# Sequential mutations in a nanobody designed against EOG090X0F3A

A proline, with its rigid, nonpolar ring, sat in a helix at the site studied on EOG090X0F3A, a protein from water fleas (Cladocera). The binder was a nanobody, whose binding loops are called CDR1, CDR2 and CDR3. All structures and binding outcomes here came from computation, not measurement.

Target, possibly one domain of the protein: MSSRIVLFESTAQELEKQELEGASGLVLADLHCQLLSIYLCHFDLCSAKFLWKRIPNEEKATVPLLGQIWEIGQKLWLKEHNTVFRLLKNTNWPPNIDAYMSCLEENYRQKSLQLIGKAYLSITTATFTELVGYVDQPKEAEQLLEKLQKEQGWTCDASSQLITPKKPVAQNVPLVRNEEQLQSLTQFVSFLEN

Starting nanobody: QVQLVESGGGVVQPGRSLRLSCAASGFTFDIPNMGWYRQAPGKQRELVARIRSFSGTINYADSVKGRFTISRDNSKNTMYLQMNSLKPEDTAVYYCAAVPLGPSGLLETHWGQGTQVTVSS

The two are predicted to dock like this:
Amino acid sequence: MSSRIVLFESTAQELEKQELEGASGLVLADLHCQLLSIYLCHFDLCSAKFLWKRIPNEEKATVPLLGQIWEIGQKLWLKEHNTVFRLLKNTNWPPNIDAYMSCLEENYRQKSLQLIGKAYLSITTATFTELVGYVDQPKEAEQLLEKLQKEQGWTCDASSQLITPKKPVAQNVPLVRNEEQLQSLTQFVSFLEN
Amino acid sequence: QVQLVESGGGVVQPGRSLRLSCAASGFTFDIPNMGWYRQAPGKQRELVARIRSFSGTINYADSVKGRFTISRDNSKNTMYLQMNSLKPEDTAVYYCAAVPLGPSGLLETHWGQGTQVTVSS
């Protein structure tokens, strides 16, 4: 299912090694773009922020791609769902960065599906399509909904345009703890101020 | 060894069609993200169309939407670009690109050598 996250962990380790070995110039800039993208694929915003902070301002100024990738990280912190999907799809990424952005898009879509399944008694087809990032891709939205109906027991009433999610069996998924919520809010304020 | 071979380019009159092919070989893992790029004289290489391996999502440059269609035959490991209603502005060298997993576990961009498309009256 999400085996591609494991693949990018090996890539991140190799890139971190090459950074330590003294990469420079355009190679270092490409390394930073790839490594930043991988941290975002894992939703490791702390590592992404540390990387962003250690990249020299001169490199940020001469490599606009870095800022484009970092904007994704900022929107992930702010939970601006539509903006995240729009940026991932519509930015003209270099081919290798586009591979990471494809992974991030799918990972983010899966998080949205899990949230919908847990938090909604019902959801309009329009809101569902927006939250899973298929506003401009109605056929993909239909295919996803058909799969959810077949494989997970979701229902859709075409006359009301309402979807009824089937709550997942949450046996191995930890519930959100109050301490983690407070830590997330604290980290969020610190992330924005730095 | 990863190899990408483009074919199907040529010289055509405005309003005509061409179909480009990109035969891919040498992948040792999953089917990678693939796409078509083009470079006109004096310009930077730009995206034309791409297919993402995870979602199968297809994206087109605004300048080619409705005229070009990208497709992929996984059984032949070949990507196609159907180019209809060609305009002089479409004149460029067209490149196939793929991002397979390389020998050291890194994602590596591979480019074909390109195929020339010239649209002239």

Residues were numbered sequentially along each chain, not by an antibody scheme. Every mutation was made in the nanobody, and each mutant was compared with its parent, the best design up to that point.

## 1. Valine 99 to tryptophan

Changing valine 99 to tryptophan in CDR3 was predicted to be deleterious. Neither mutant nor parent could be placed reliably on the target, so no contacts explained the difference.

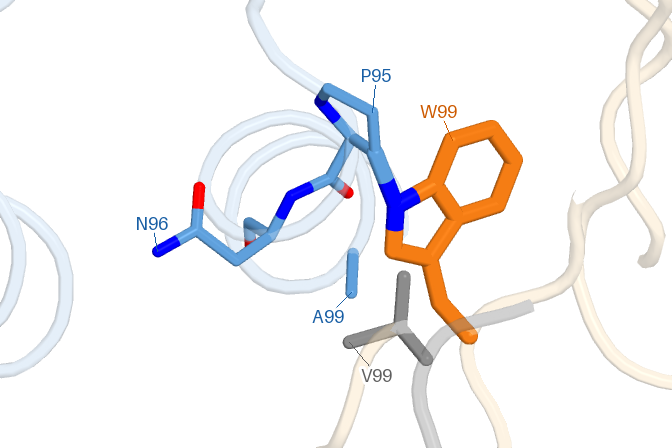
Valine 99 (old side chain, gray) to tryptophan (new, orange), with target Pro95, Asn96 and Ala99 (blue). Only one of the repeated predictions is pictured each time, with dashes for its possible hydrogen bonds; some don't hold up in repeat predictions, and the text doesn't count them.

## 2. Proline 32 to leucine, phenylalanine 54 to isoleucine

With proline 32 to leucine in CDR1 and phenylalanine 54 to isoleucine in CDR2, predicted affinity rose sharply. A well-defined complex emerged, with Leu32 against target Phe8 and Ala99, and Ile54 against target Arg4. Leucine plausibly suited that nonpolar patch and eased proline's backbone constraint, but neither mutation was tested alone. This mutant became the parent.

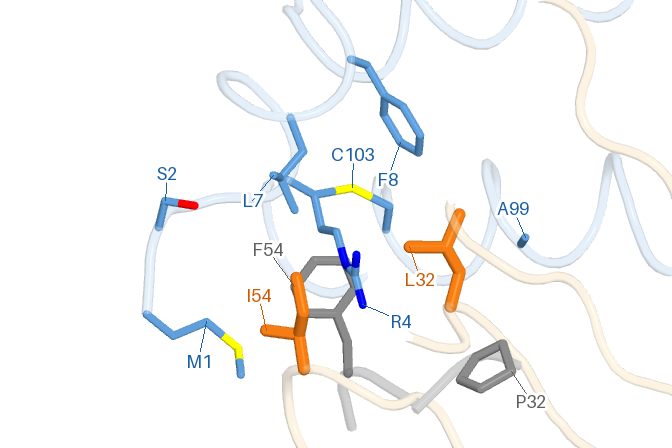
Proline 32 to leucine and phenylalanine 54 to isoleucine, with target Arg4, Phe8 and Ala99.

## 3. Leucine 107 to threonine

The CDR3 mutant leucine 107 to threonine was predicted to bind worse. Leu107 had rested on target Tyr100 while its backbone hydrogen-bonded to target Gln34 and Asn96. Threonine lay against target Phe8 and Ala99 instead, and binder Leu106 left target Leu15, suggesting that the loop had slipped.

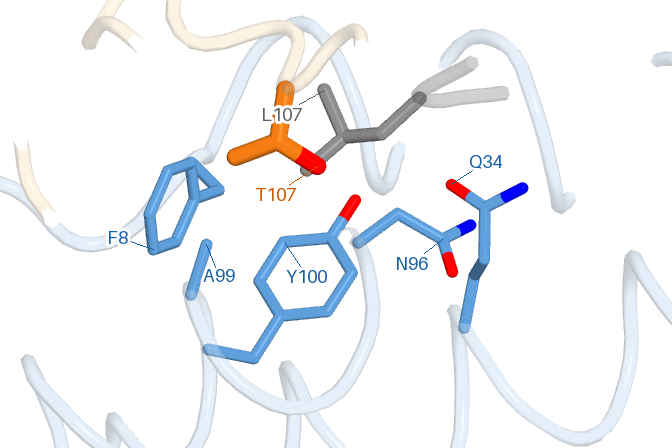
Leucine 107 to threonine, with target Phe8, Gln34, Asn96, Ala99 and Tyr100.

## 4. Arginine 50 to serine

Predicted affinity fell on changing arginine 50 to serine in CDR2. Arginine had lain against target Asp98 and formed a salt bridge with it. Serine, short and uncharged, kept no lasting contact, which probably accounted for the loss.

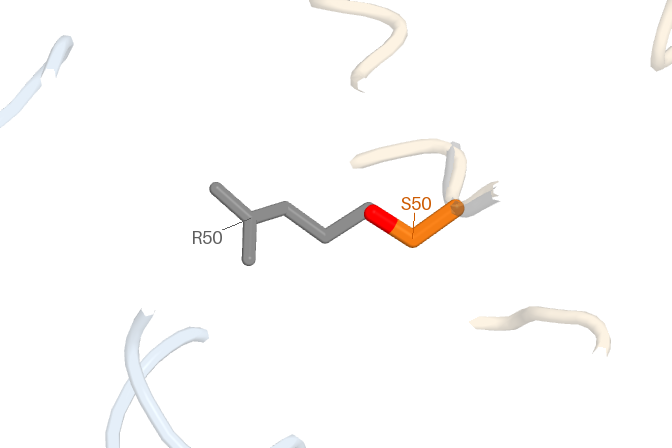
Arginine 50 to serine, with the old binder superimposed on the new pose and no target residue near enough to draw.

## 5. Isoleucine 54 to tyrosine

Isoleucine 54 to tyrosine was predicted to be neutral. Isoleucine had touched only target Arg4, whereas tyrosine also hydrogen-bonded to it and reached target Leu7, Cys103 and Glu106. However, binder Leu32 parted from target Phe8, perhaps offsetting the gain. The parent was retained.

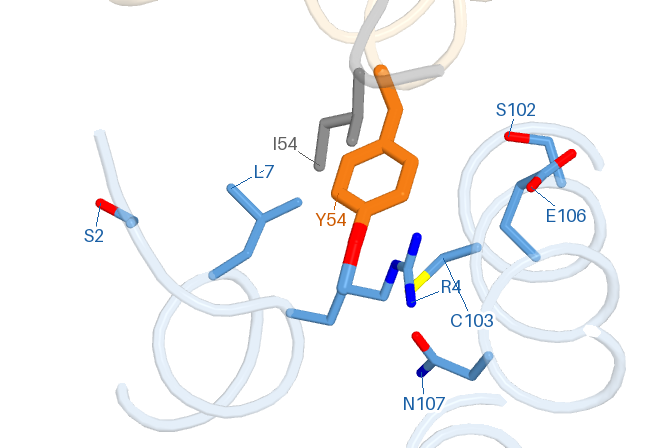
Isoleucine 54 to tyrosine, with target Arg4, Leu7, Cys103 and Glu106.

## 6. Asparagine 33 to threonine, valine 99 to glutamine

The mutant combining asparagine 33 to threonine in CDR1 with valine 99 to glutamine came out far behind in the prediction. Asn33 had hydrogen-bonded to target Asp98, and Val99 had covered target Pro95, Asn96 and Ala99. No reliable binding orientation remained. The longer glutamine may have fitted poorly, although either mutation could have been responsible.

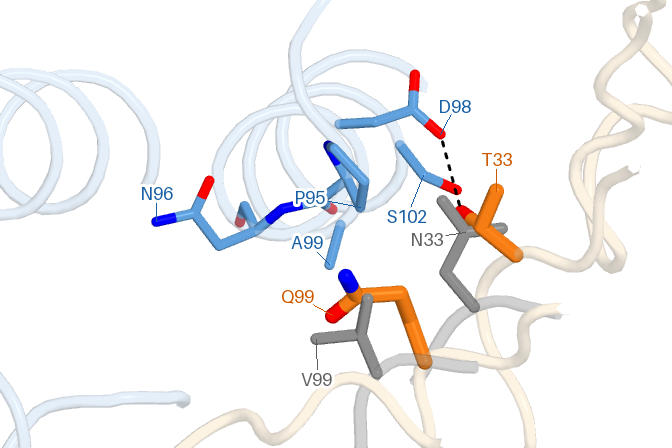
Asparagine 33 to threonine and valine 99 to glutamine, with target Pro95, Asn96, Asp98 and Ala99.

## 7. Asparagine 33 to serine

Asparagine 33 to serine left predicted affinity essentially unchanged, and the parent stayed. Serine only grazed target Asp98, giving up asparagine's hydrogen bond and its contact with target Ala99. That bond apparently contributed little.

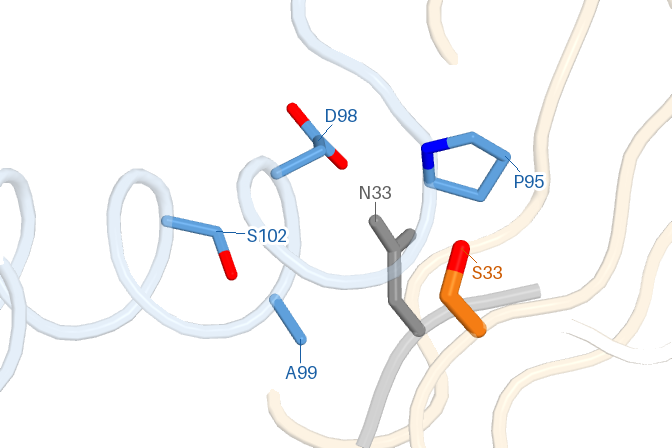
Asparagine 33 to serine, with target Asp98 and Ala99.

## 8. Asparagine 33 to aspartate, leucine 107 to asparagine

Together, asparagine 33 to aspartate and leucine 107 to asparagine were predicted to be strongly deleterious. The complex was no longer well defined. Aspartate may have repelled target Asp98, and asparagine may have been a poor substitute for leucine against target Tyr100, but these effects were not separated.

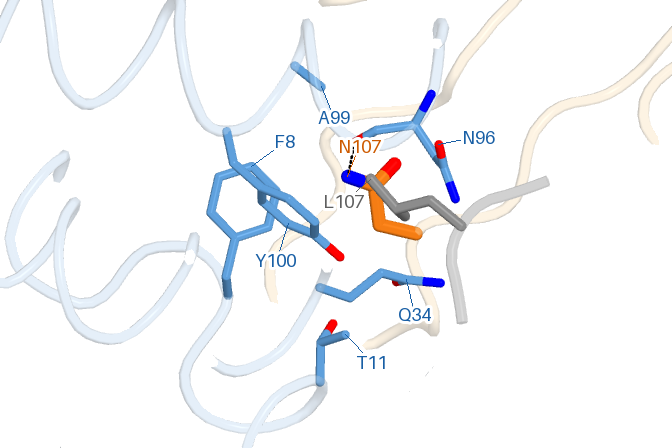
Leucine 107 to asparagine, with target Gln34, Asn96 and Tyr100.

## 9. Asparagine 33 to leucine

Asparagine 33 to leucine was predicted to be beneficial. Leucine traded the hydrogen bond for packing across target Pro95, Asp98 and Ala99, while binder Arg52 and Ile54 gained contacts with target Met101 and Ser102, respectively. Since serine had lost the same bond without penalty, nonpolar bulk seemed more valuable here than polarity. Leu33 was carried forward.

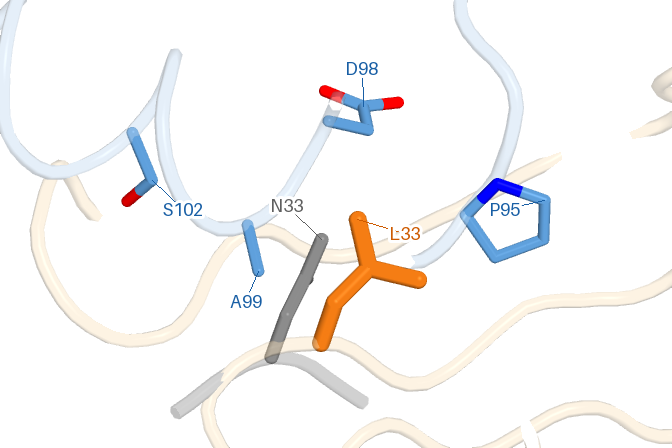
Asparagine 33 to leucine, with target Pro95, Asp98, Ala99 and Ser102.

## 10. Leucine 106 to phenylalanine, leucine 107 to glutamine

Predicted affinity was much lower with leucine 106 to phenylalanine and leucine 107 to glutamine in CDR3. Leu106 had nestled among target Leu15, Asp30, Leu31 and Gln34, but phenylalanine met only Leu15. Gln107 still touched target Tyr100, yet lost target Phe8 and the backbone bonds to Gln34 and Asn96. The rigid ring, the added polarity or both may have unseated the loop.

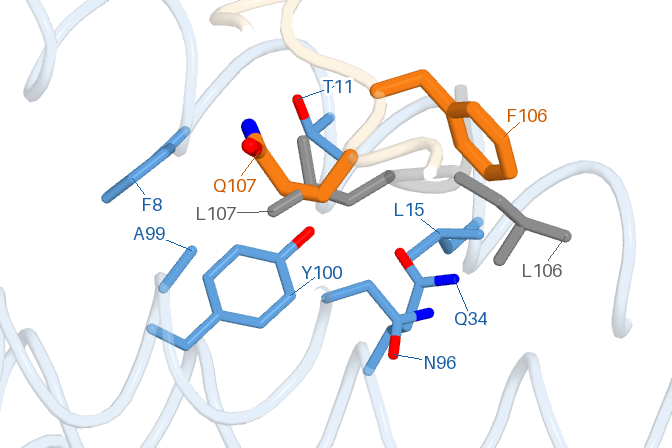
Leucine 106 to phenylalanine and leucine 107 to glutamine, with target Phe8, Leu15, Gln34 and Tyr100.

## 11. Arginine 52 to phenylalanine

The CDR2 mutant arginine 52 to phenylalanine was predicted to bind better and became the parent. Arginine had formed salt bridges with target Asp98 and Glu105 and a hydrogen bond to the target Leu88 backbone. Phenylalanine instead lay across target Ala99, Ser102, Cys103 and Glu106.

The nanobody shifted: its framework Arg45 and Leu47 gained backbone hydrogen bonds to target Asn92, and its Arg50 bonded to target Ser102, although its Ile54 lost target Ser102 and Cys103. Because charged groups pay to shed water, the ring's packing and the new bonds may have outweighed the salt bridges.

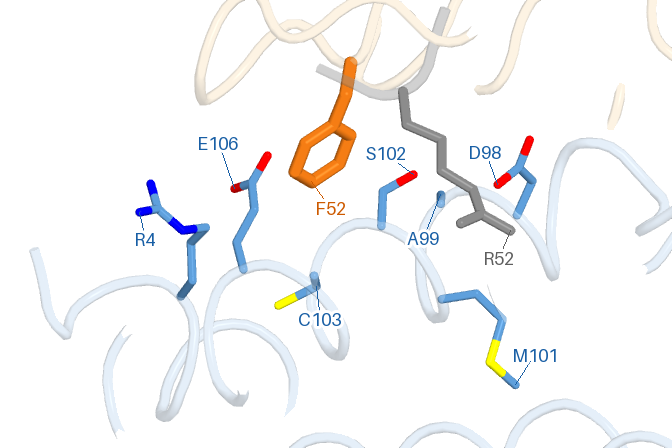
Arginine 52 to phenylalanine, with target Asp98, Ala99, Ser102, Cys103 and Glu106.

## 12. Leucine 106 to threonine, leucine 107 to asparagine

Pairing leucine 106 to threonine with leucine 107 to asparagine made predicted affinity fall steeply. Thr106 merely brushed target Thr11, Leu15 and Gln34, and Asn107 kept target Tyr100 without leucine's backbone bonds. The framework bonds to target Asn92 also vanished. The smaller, polar pair probably filled this surface poorly.

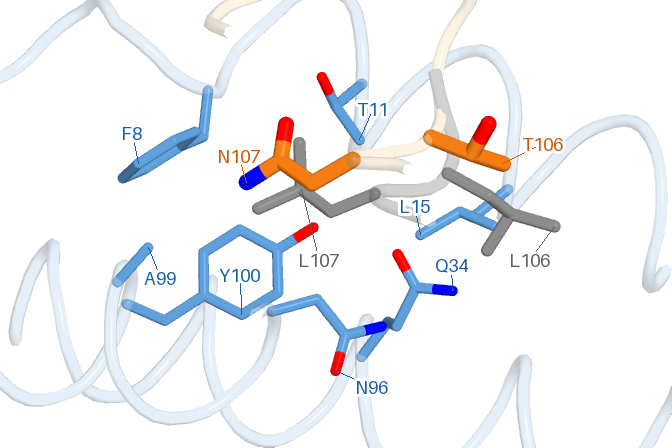
Leucine 106 to threonine and leucine 107 to asparagine, with target Thr11, Leu15, Gln34 and Tyr100.

## 13. Isoleucine 54 to glutamate, alanine 97 to asparagine

Isoleucine 54 to glutamate, with alanine 97 to asparagine in CDR3, came out behind in the prediction. Despite its complementary charge, glutamate failed to hold target Arg4. Asn97 touched target Pro95 as alanine had. New contacts elsewhere, including a salt bridge from binder Lys65 to target Asp136, apparently did not compensate for lost bonds to target Asn92 and Glu106. Neither mutation could be blamed alone.

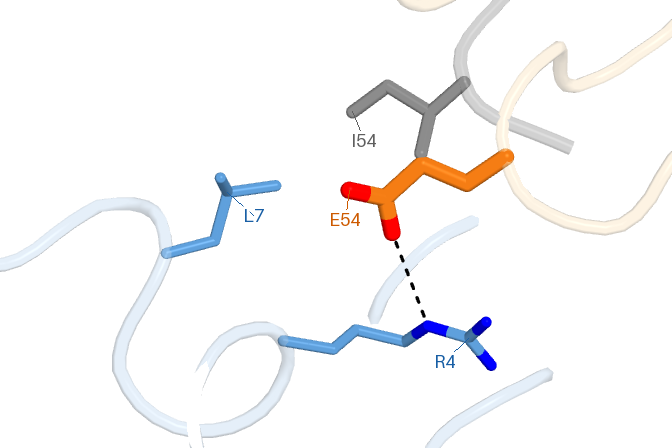
Isoleucine 54 to glutamate, with target Arg4 and Leu7.

## 14. Leucine 101 to aspartate, leucine 107 to threonine

A mutant carrying leucine 101 to aspartate and leucine 107 to threonine in CDR3 was predicted to bind far worse. Leu101 had leaned on target Phe8, whereas aspartate only skimmed target Leu7. Thr107 kept the backbone bonds this time and added a hydrogen bond to target Tyr100. A charge beside nonpolar residues was probably costly, but threonine had also been unfavorable alone in an earlier parent.

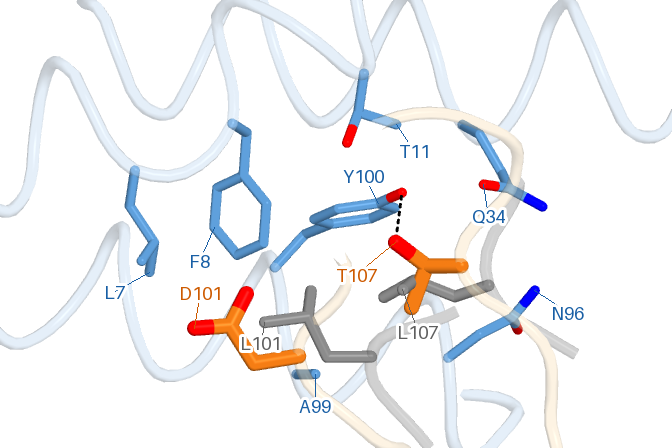
Leucine 101 to aspartate and leucine 107 to threonine, with target Leu7, Phe8 and Tyr100.

## 15. Isoleucine 54 to phenylalanine, threonine 57 to serine

The CDR2 mutant with isoleucine 54 to phenylalanine and threonine 57 to serine came out level in the prediction. Phenylalanine kept target Arg4 and added target Leu7, while serine preserved threonine's hydrogen bond to target Glu106. Each seemed to fill its predecessor's role, and neither was carried forward.

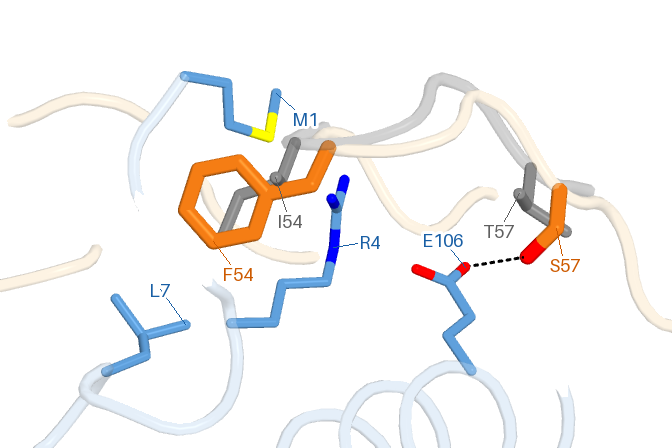
Isoleucine 54 to phenylalanine and threonine 57 to serine, with target Arg4, Leu7 and Glu106.

## 16. Valine 99 to leucine

Valine 99 to leucine was predicted to be severely deleterious. Valine had fitted against target Pro95 and Asn96, but the mutant found no dependable placement. Every replacement tried here was larger than valine, suggesting limited room.

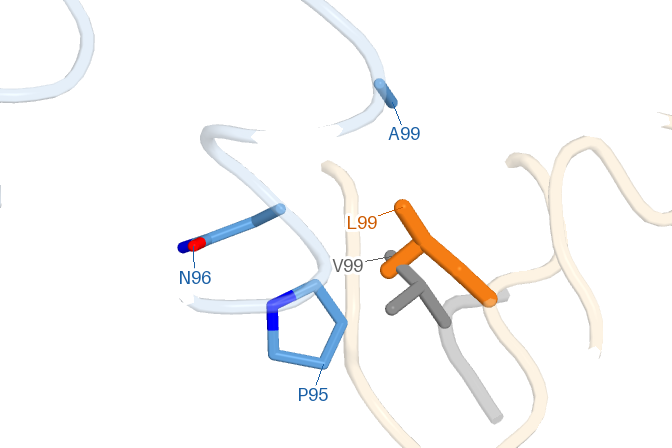
Valine 99 to leucine, with target Pro95, Asn96 and Ala99.

## What the predictions favored

Mutant 11 was the best design and was predicted to bind far better than the start. It combined proline 32 to leucine, asparagine 33 to leucine, arginine 52 to phenylalanine and phenylalanine 54 to isoleucine.

Final nanobody: QVQLVESGGGVVQPGRSLRLSCAASGFTFDILLMGWYRQAPGKQRELVARIFSISGTINYADSVKGRFTISRDNSKNTMYLQMNSLKPEDTAVYYCAAVPLGPSGLLETHWGQGTQVTVSS

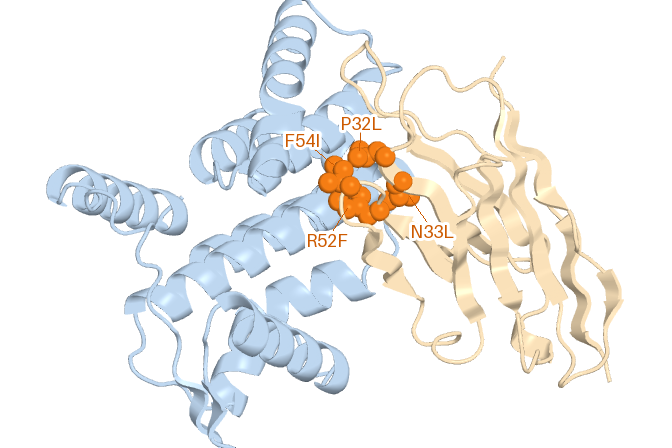
The final complex, with the target pale blue, the binder pale orange and side chains differing from the start as orange spheres.

The predictions favored nonpolar binder side chains around target Ala99: leucines at 32 and 33 and phenylalanine at 52. In CDR3 they favored a compact valine at 99 against target Pro95, which binder Tyr37, Ala97, Thr109 and Trp111 also surrounded. Leucines at 101, 106 and 107 covered target Phe8, Leu15 and Tyr100, respectively, with the backbone of 107 bonded to target Gln34 and Asn96.

Among polar contacts, the predictions favored keeping binder Arg50 paired with target Asp98. Binder position 57 accepted either small hydroxyl side chain facing target Glu106, and position 54 tolerated isoleucine or an aromatic ring. The changes they disfavored were enlarging residue 99, shortening Arg50 to serine and making residue 107 polar. On the weaker evidence of paired mutations, replacing Leu106 and placing acidic residues at 33, 54 or 101 were also best avoided.